# Designing a nanobody against methylated-DNA--[protein]-cysteine S-methyltransferase

The target was methylated-DNA--[protein]-cysteine S-methyltransferase from Lactobacillaceae.

Target sequence: MAYYEYESPLGTIGMTSKGDYLTSLYFVDQKEGQEIVEARQLTRPIKAAIQWLDLYFAGEDPNAVVVPLDLAVTNFRQRVLAVVAQVPYGKRISYGDISQALQADVSEPKNFSQAVGGAVGHNPILLIVPCHRIVGSDGSLTGYAGGLERKKWLLDFEAGKYERM

Starting nanobody, numbered sequentially along the chain: QVQLVESGGGLVQSGDSLRLSCTASGRISGFLIVGWYRQAPGKRRELVADIYGLGIIVYADSVKGRFTISRDNTKDTVYLQMNSLKPEDTAVYYCNAKDRDTFESYWGKGTQVTVSS

All structures and binding outcomes described here came from prediction rather than measurement.

## K98M

K98M was predicted to destabilize the complex greatly relative to the parent, the best design so far and here the starting nanobody. Binder Lys98, in CDR3, had rested against target Ala101. Methionine kept a long side chain but removed the charge, and the variant could not be placed reliably on the target, leaving the cause unclear.

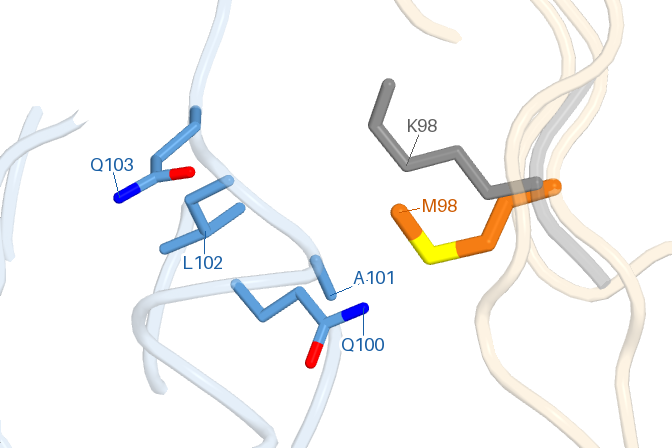
K98M laid onto the parent's pose, with the old side chain gray, the new one orange and target Gln100, Ala101, Leu102 and Gln103 blue. Only one of the repeated predictions is pictured each time, with dashes for its possible hydrogen bonds; the description keeps to bonds found in a majority of the models.

## L32F

Computationally, the binder carrying L32F bound unfavorably compared with the parent. In CDR1, Leu32 had packed against target Gln86 and hydrogen-bonded to it through the backbone. No dependable binding geometry emerged with phenylalanine, whose rigid ring may have been too bulky for such a close approach.

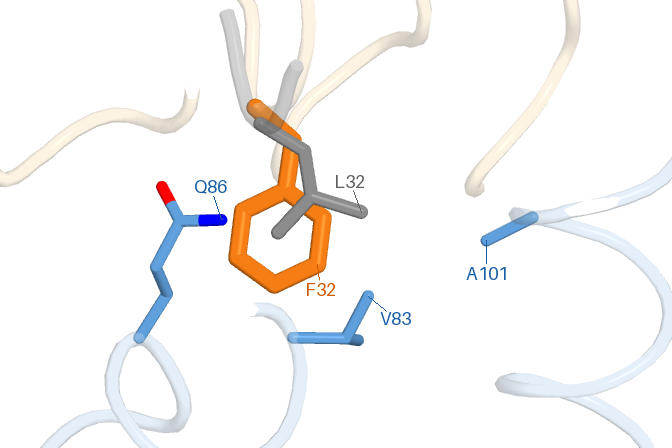
L32F beside target Val83, Gln86 and Ala101.

## I33S

The I33S variant was predicted to bind less strongly than the parent. Ile33 of CDR1 had only grazed target Val83, Ala101 and Leu102, and serine made no lasting contact. Elsewhere, binder Tyr37 lost its packing against target Ala104, while binder Arg44 and Asp50 lost their salt bridges to target Asp105 and Arg79, respectively. A hydrophobic side chain here may therefore have supported the surrounding binding surface.

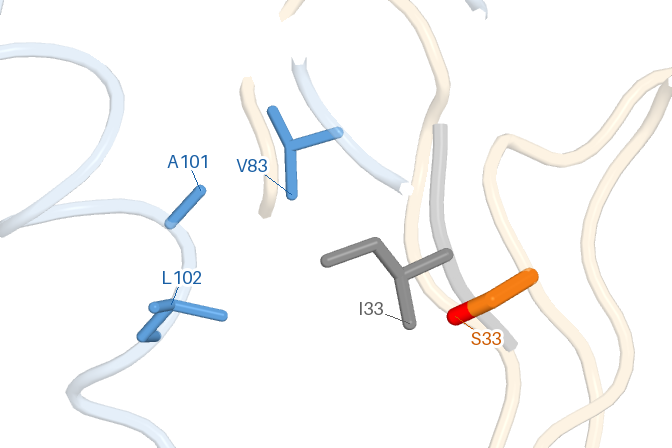
I33S near target Val83, Ala101 and Leu102.

## I33V/V58L/R100K

Given I33V/V58L/R100K, the variant was expected to fall far short of the parent in binding. Binder Ile33 had made only light contact, Val58 of CDR2 had leaned on target Arg79, and Arg100 of CDR3 had brushed target Gln86. Each change preserved the side chain's chemical class, yet together they gave no trustworthy complex, and none could be blamed individually.

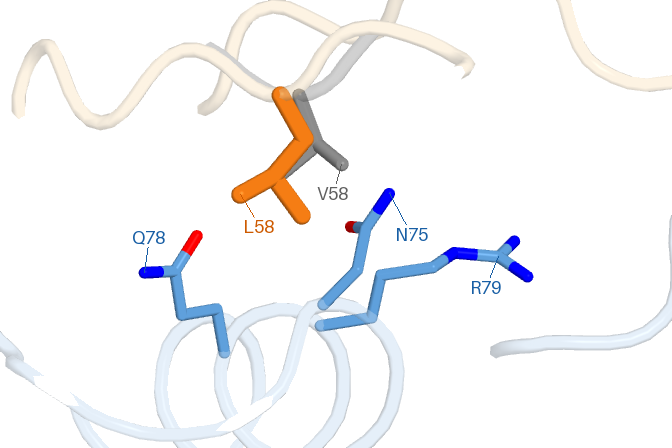
V58L with target Asn75, Gln78 and Arg79.

## F103R

The F103R variant was modelled as a far worse binder than the parent. Phe103 of CDR3 had lain across target Ile93, Asp97, Gln100 and Ala101. With arginine the binding mode became uncertain despite the nearby aspartate, suggesting that this patch suited a flat, nonpolar ring better than a complementary charge.

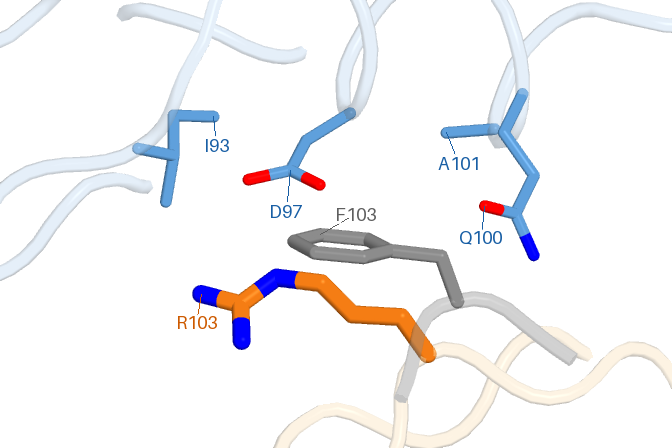
F103R laid onto the parent's pose, with target Ile93, Asp97, Gln100 and Ala101.

## Y59T

Y59T left the predicted stability of the complex about unchanged. Tyr59 of CDR2 had scarcely reached target Asn75, whereas Thr59 formed a backbone hydrogen bond to it. Binder Lys98 also gained a hydrogen bond to the backbone of target Gln103. However, binder Arg44 lost its salt bridge to target Asp105, and binder Tyr52 lost its hydrogen bond and packing with target Arg79. Gains and losses apparently cancelled, and the starting design remained the parent.

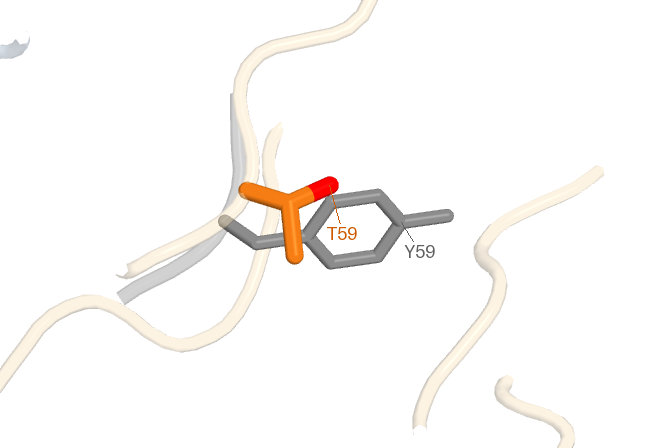
Y59T, with no target residue close enough to be drawn.

## L54F/V58T/F103Y

In the computation, L54F/V58T/F103Y bound very unfavorably compared with the parent. Binder Leu54 had contacted target Ala85, binder Val58 target Arg79, and binder Phe103 the patch around target Ala101. The changes added bulk at the first site and hydroxyl groups, which are costly to bury unpaired, at the others. No reliable complex resulted, and their effects could not be separated.

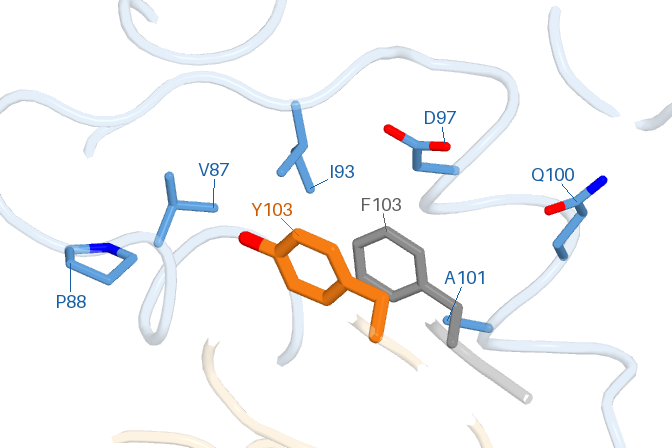
F103Y among target Val87, Pro88, Ile93, Asp97, Gln100 and Ala101.

## I33L/V34M/Y59T

The I33L/V34M/Y59T variant was predicted to bind more strongly than the parent, and it became the new parent. In the binder, Leu33 only grazed target Ala101, Met34 made no steady target contact, as with the valine before it, and Thr59 again formed a backbone hydrogen bond to target Asn75.

Other contacts shifted. Binder Leu32 and Val58 gained packing against target Val83 and Asn75, respectively, and binder Lys98 hydrogen-bonded to the backbone of target Gln103. Binder Tyr52 lost its hydrogen bond to target Arg79 and its packing against Val83. Since Y59T alone had been neutral, one or both CDR1 changes probably contributed, perhaps by adjusting how the loops sat.

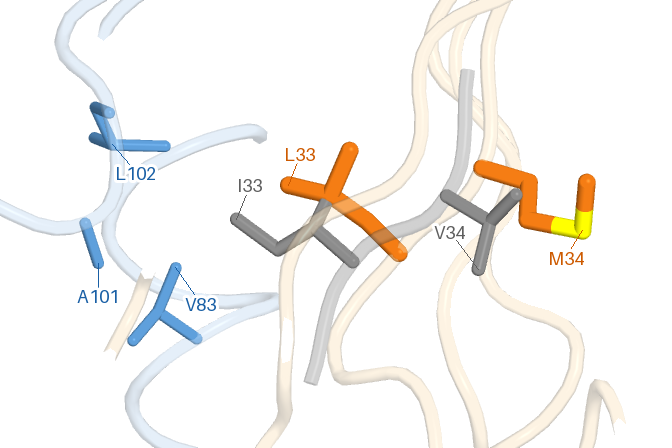
I33L and V34M with target Val83, Ala101 and Leu102.

## I56W

Given I56W, the variant was expected to surpass the parent in binding by a wide margin. Ile56 of CDR2 had packed only against target Ala82. Tryptophan kept that contact and extended to target Leu71, Leu81, Ala85 and Val129, while binder Tyr52 regained its hydrogen bond to target Arg79. The broad indole ring probably buried a hydrophobic surface that isoleucine had been too small to cover. The change was carried forward.

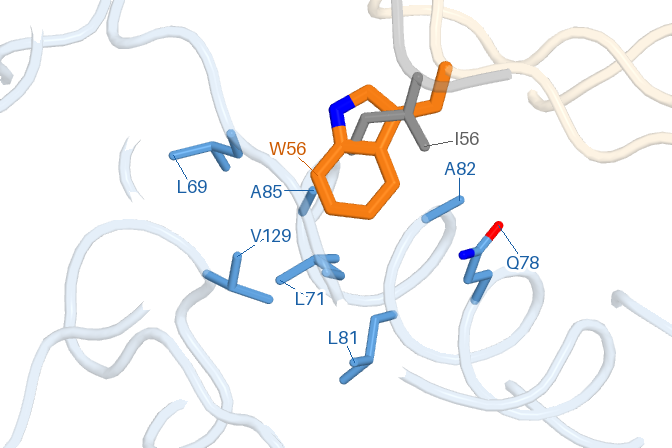
I56W with target Leu69, Leu71, Gln78, Leu81, Ala82, Ala85 and Val129.

## R100D

The R100D variant was predicted to be a much worse binder than the parent. By this stage, binder Arg100 hydrogen-bonded to target Gln86. Aspartate made no stable contact, and binder Lys98 also lost a hydrogen bond to the backbone of target Gln100. The short, acidic side chain presumably lacked both the reach and the hydrogen-bond donors of arginine.

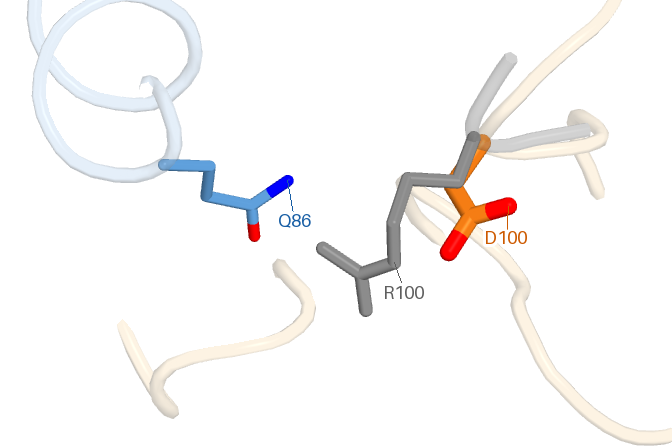
R100D near target Gln86.

## F103H

F103H was computed to destabilize the complex severely. The parent's Phe103 had packed against target Asp97, Gln100 and Ala101, but the histidine variant had no well-defined placement. Histidine is aromatic but smaller and more polar, so a ring alone seemed insufficient here.

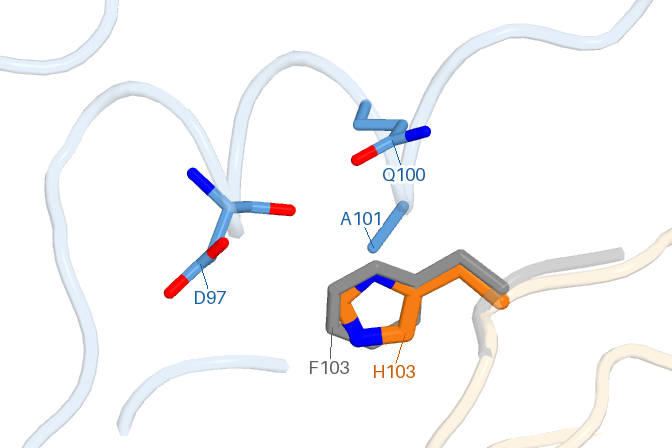
F103H beside target Asp97, Gln100 and Ala101.

## Y52R/L54P/S105M

Computationally, Y52R/L54P/S105M bound far less favorably than the parent. Binder Tyr52 had engaged target Arg79, Ala82 and Val83, binder Leu54 had touched target Ala85 and Gln86, and binder Ser105 had no regular partner. The variant gave no convincing complex. Repulsion between the new arginine and target Arg79, or distortion of CDR2 by proline, was plausible, but neither change was tested alone.

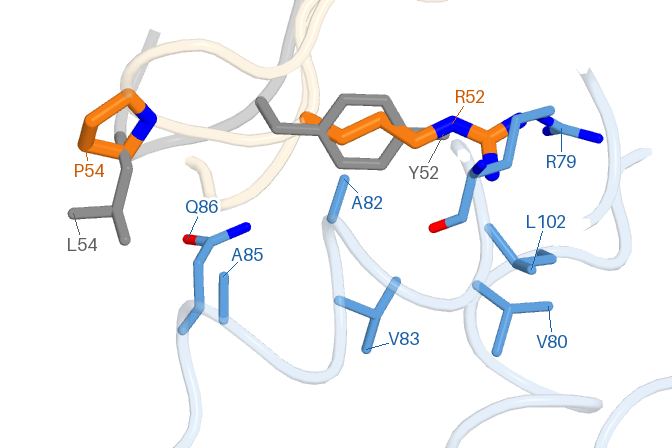
Y52R and L54P laid onto the parent's pose, with target Arg79, Val80, Ala82, Val83, Ala85, Gln86 and Leu102.

## L54N/K98R/F103G

The L54N/K98R/F103G variant was predicted to bind much less strongly than the parent. Binder Lys98 had contacted target Ala101 and the backbone of target Gln100 and Gln103. Arginine preserved its charge, but the other changes removed nonpolar groups that had faced target Ala85 and Ala101. The new contacts could not be established. Losing the phenyl ring was a likely contributor, although it was not isolated here.

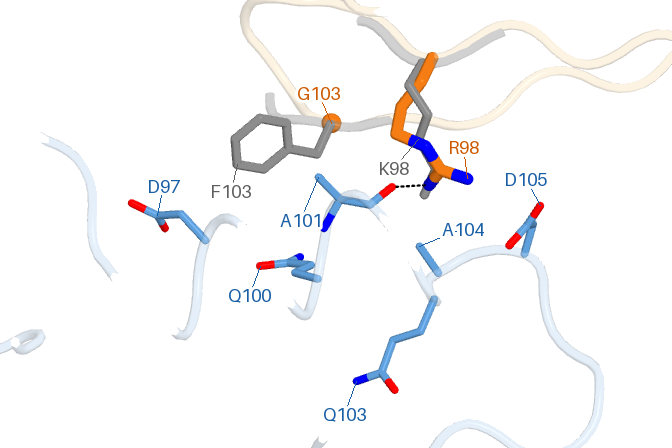
K98R and F103G with target Asp97, Gln100, Ala101, Gln103, Ala104 and Asp105.

## K98V

With K98V, the variant was expected to surpass the parent in binding, and the change was kept. Binder Val98 still packed against target Ala101 but gave up lysine's hydrogen bonds to the target backbone. Meanwhile, binder Tyr37 gained a hydrogen bond to target Arg79, and binder Phe103 recovered contact with target Ile93.

Removing the charge was not a sufficient explanation, because methionine had fared very badly, albeit in a different parent. The compact, branched valine may have let neighboring residues settle closer to the target.

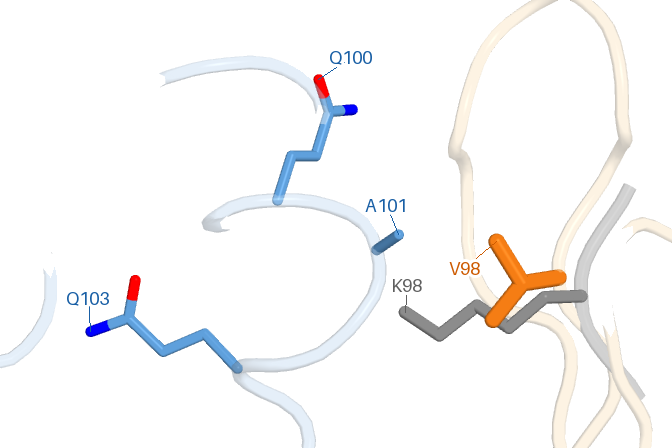
K98V beside target Gln100, Ala101 and Gln103.

## L32V

The L32V variant was modelled as about as good a binder as the parent. Binder Val32 retained the packing against target Val83 and the backbone hydrogen bond to Gln86, losing only the packing against Gln86. This position seemed to tolerate a smaller aliphatic residue better than the larger phenylalanine. The parent kept leucine.

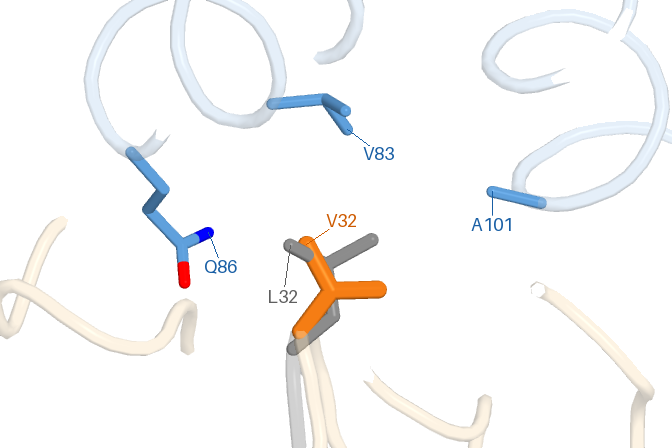
L32V near target Val83, Gln86 and Ala101.

## L54I/F103E/E104L

L54I/F103E/E104L was predicted to destabilize the complex greatly. In the parent, Leu54 had rested on target Ala85 and Gln86, Phe103 had covered the patch containing target Asp97, and Glu104 had skimmed target Gln100. No credible arrangement emerged for the variant. A carboxylate in place of the ring may have repelled target Asp97, though the accompanying changes could also have mattered.

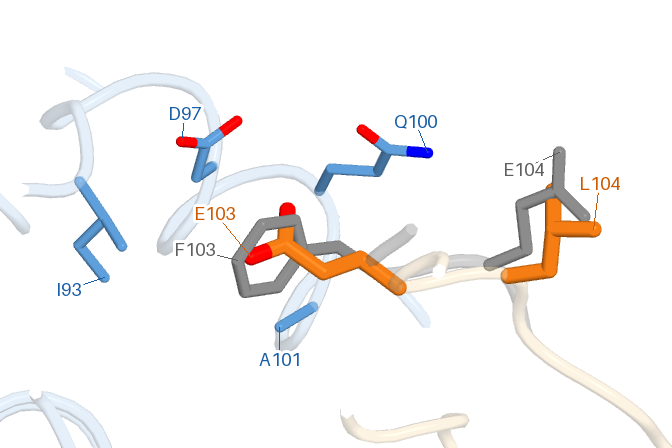
F103E and E104L laid onto the parent's pose, with target Ile93, Asp97, Gln100 and Ala101.

## L54A

Computationally, the binder carrying L54A bound comparably to the parent. Leucine's packing against target Ala85 and Gln86 dwindled to a faint contact between alanine and Gln86. That packing apparently contributed little, showing that a visible contact need not be an important one. The change was not adopted.

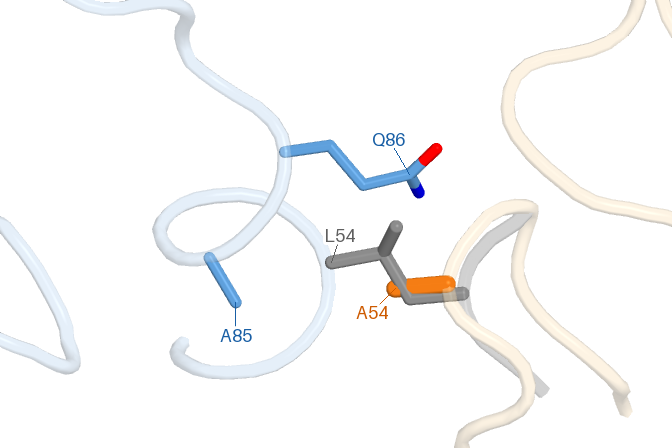
L54A beside target Ala85 and Gln86.

## Y52M/L54I/F103N

The Y52M/L54I/F103N variant was predicted to bind far less strongly than the parent. Methionine removed the binder's ring and hydroxyl next to target Arg79, isoleucine altered the branching beside target Ala85, and asparagine replaced the ring over target Ala101 with a small amide. The binding geometry was unresolved. The result fitted a need for binder Phe103 without singling it out.

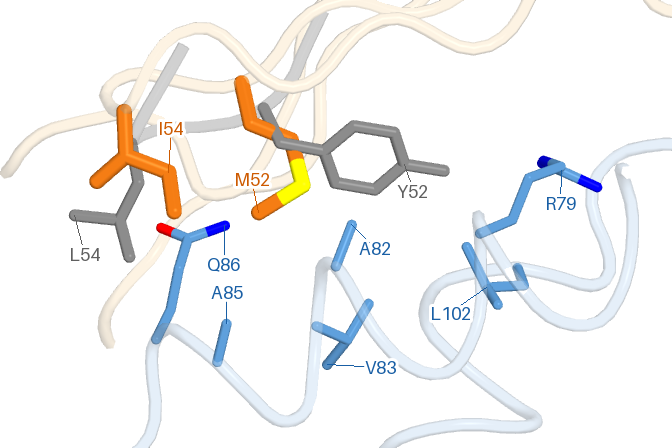
Y52M and L54I with target Arg79, Ala82, Val83, Ala85, Gln86 and Leu102.

## I33L/V34M/I56W/Y59T/K98V

The best design overall carried I33L/V34M/I56W/Y59T/K98V. It was predicted to bind far better than the starting nanobody, and its interface was modelled with confidence.

Final sequence: QVQLVESGGGLVQSGDSLRLSCTASGRISGFLLMGWYRQAPGKRRELVADIYGLGWIVTADSVKGRFTISRDNTKDTVYLQMNSLKPEDTAVYYCNAVDRDTFESYWGKGTQVTVSS

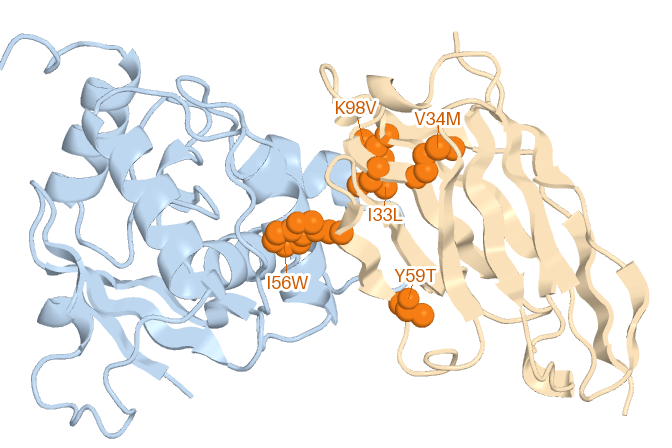
The final complex, with the target pale blue, the binder pale orange and the side chains that differ from the start as orange spheres.

## What the target wants from a binder

The predictions favored two aromatic anchors on the binder: Trp56 over target Leu71, Leu81, Ala82, Ala85 and Val129, and Phe103 over target Ile93, Asp97, Gln100 and Ala101. They also favored a compact Val98 against target Ala101, and binder Leu33, Met34 and Thr59 as a group.

Polar contacts completed the modelled interface. Target Arg79 formed a salt bridge with binder Asp50 and hydrogen bonds with binder Tyr37 and Tyr52, although none of these was changed alone. Target Gln86 paired with the binder's long donor Arg100 and the backbone of Leu32, while target Asn75 met binder Val58, Thr59 and Asp61.

In the binder, the predictions tolerated valine at position 32 and alanine at 54. They disfavored phenylalanine at 32, serine at 33, methionine at 98 and aspartate at 100. Above all, they favored keeping Phe103, since every variant that replaced it, alone or in combination, was expected to bind far worse.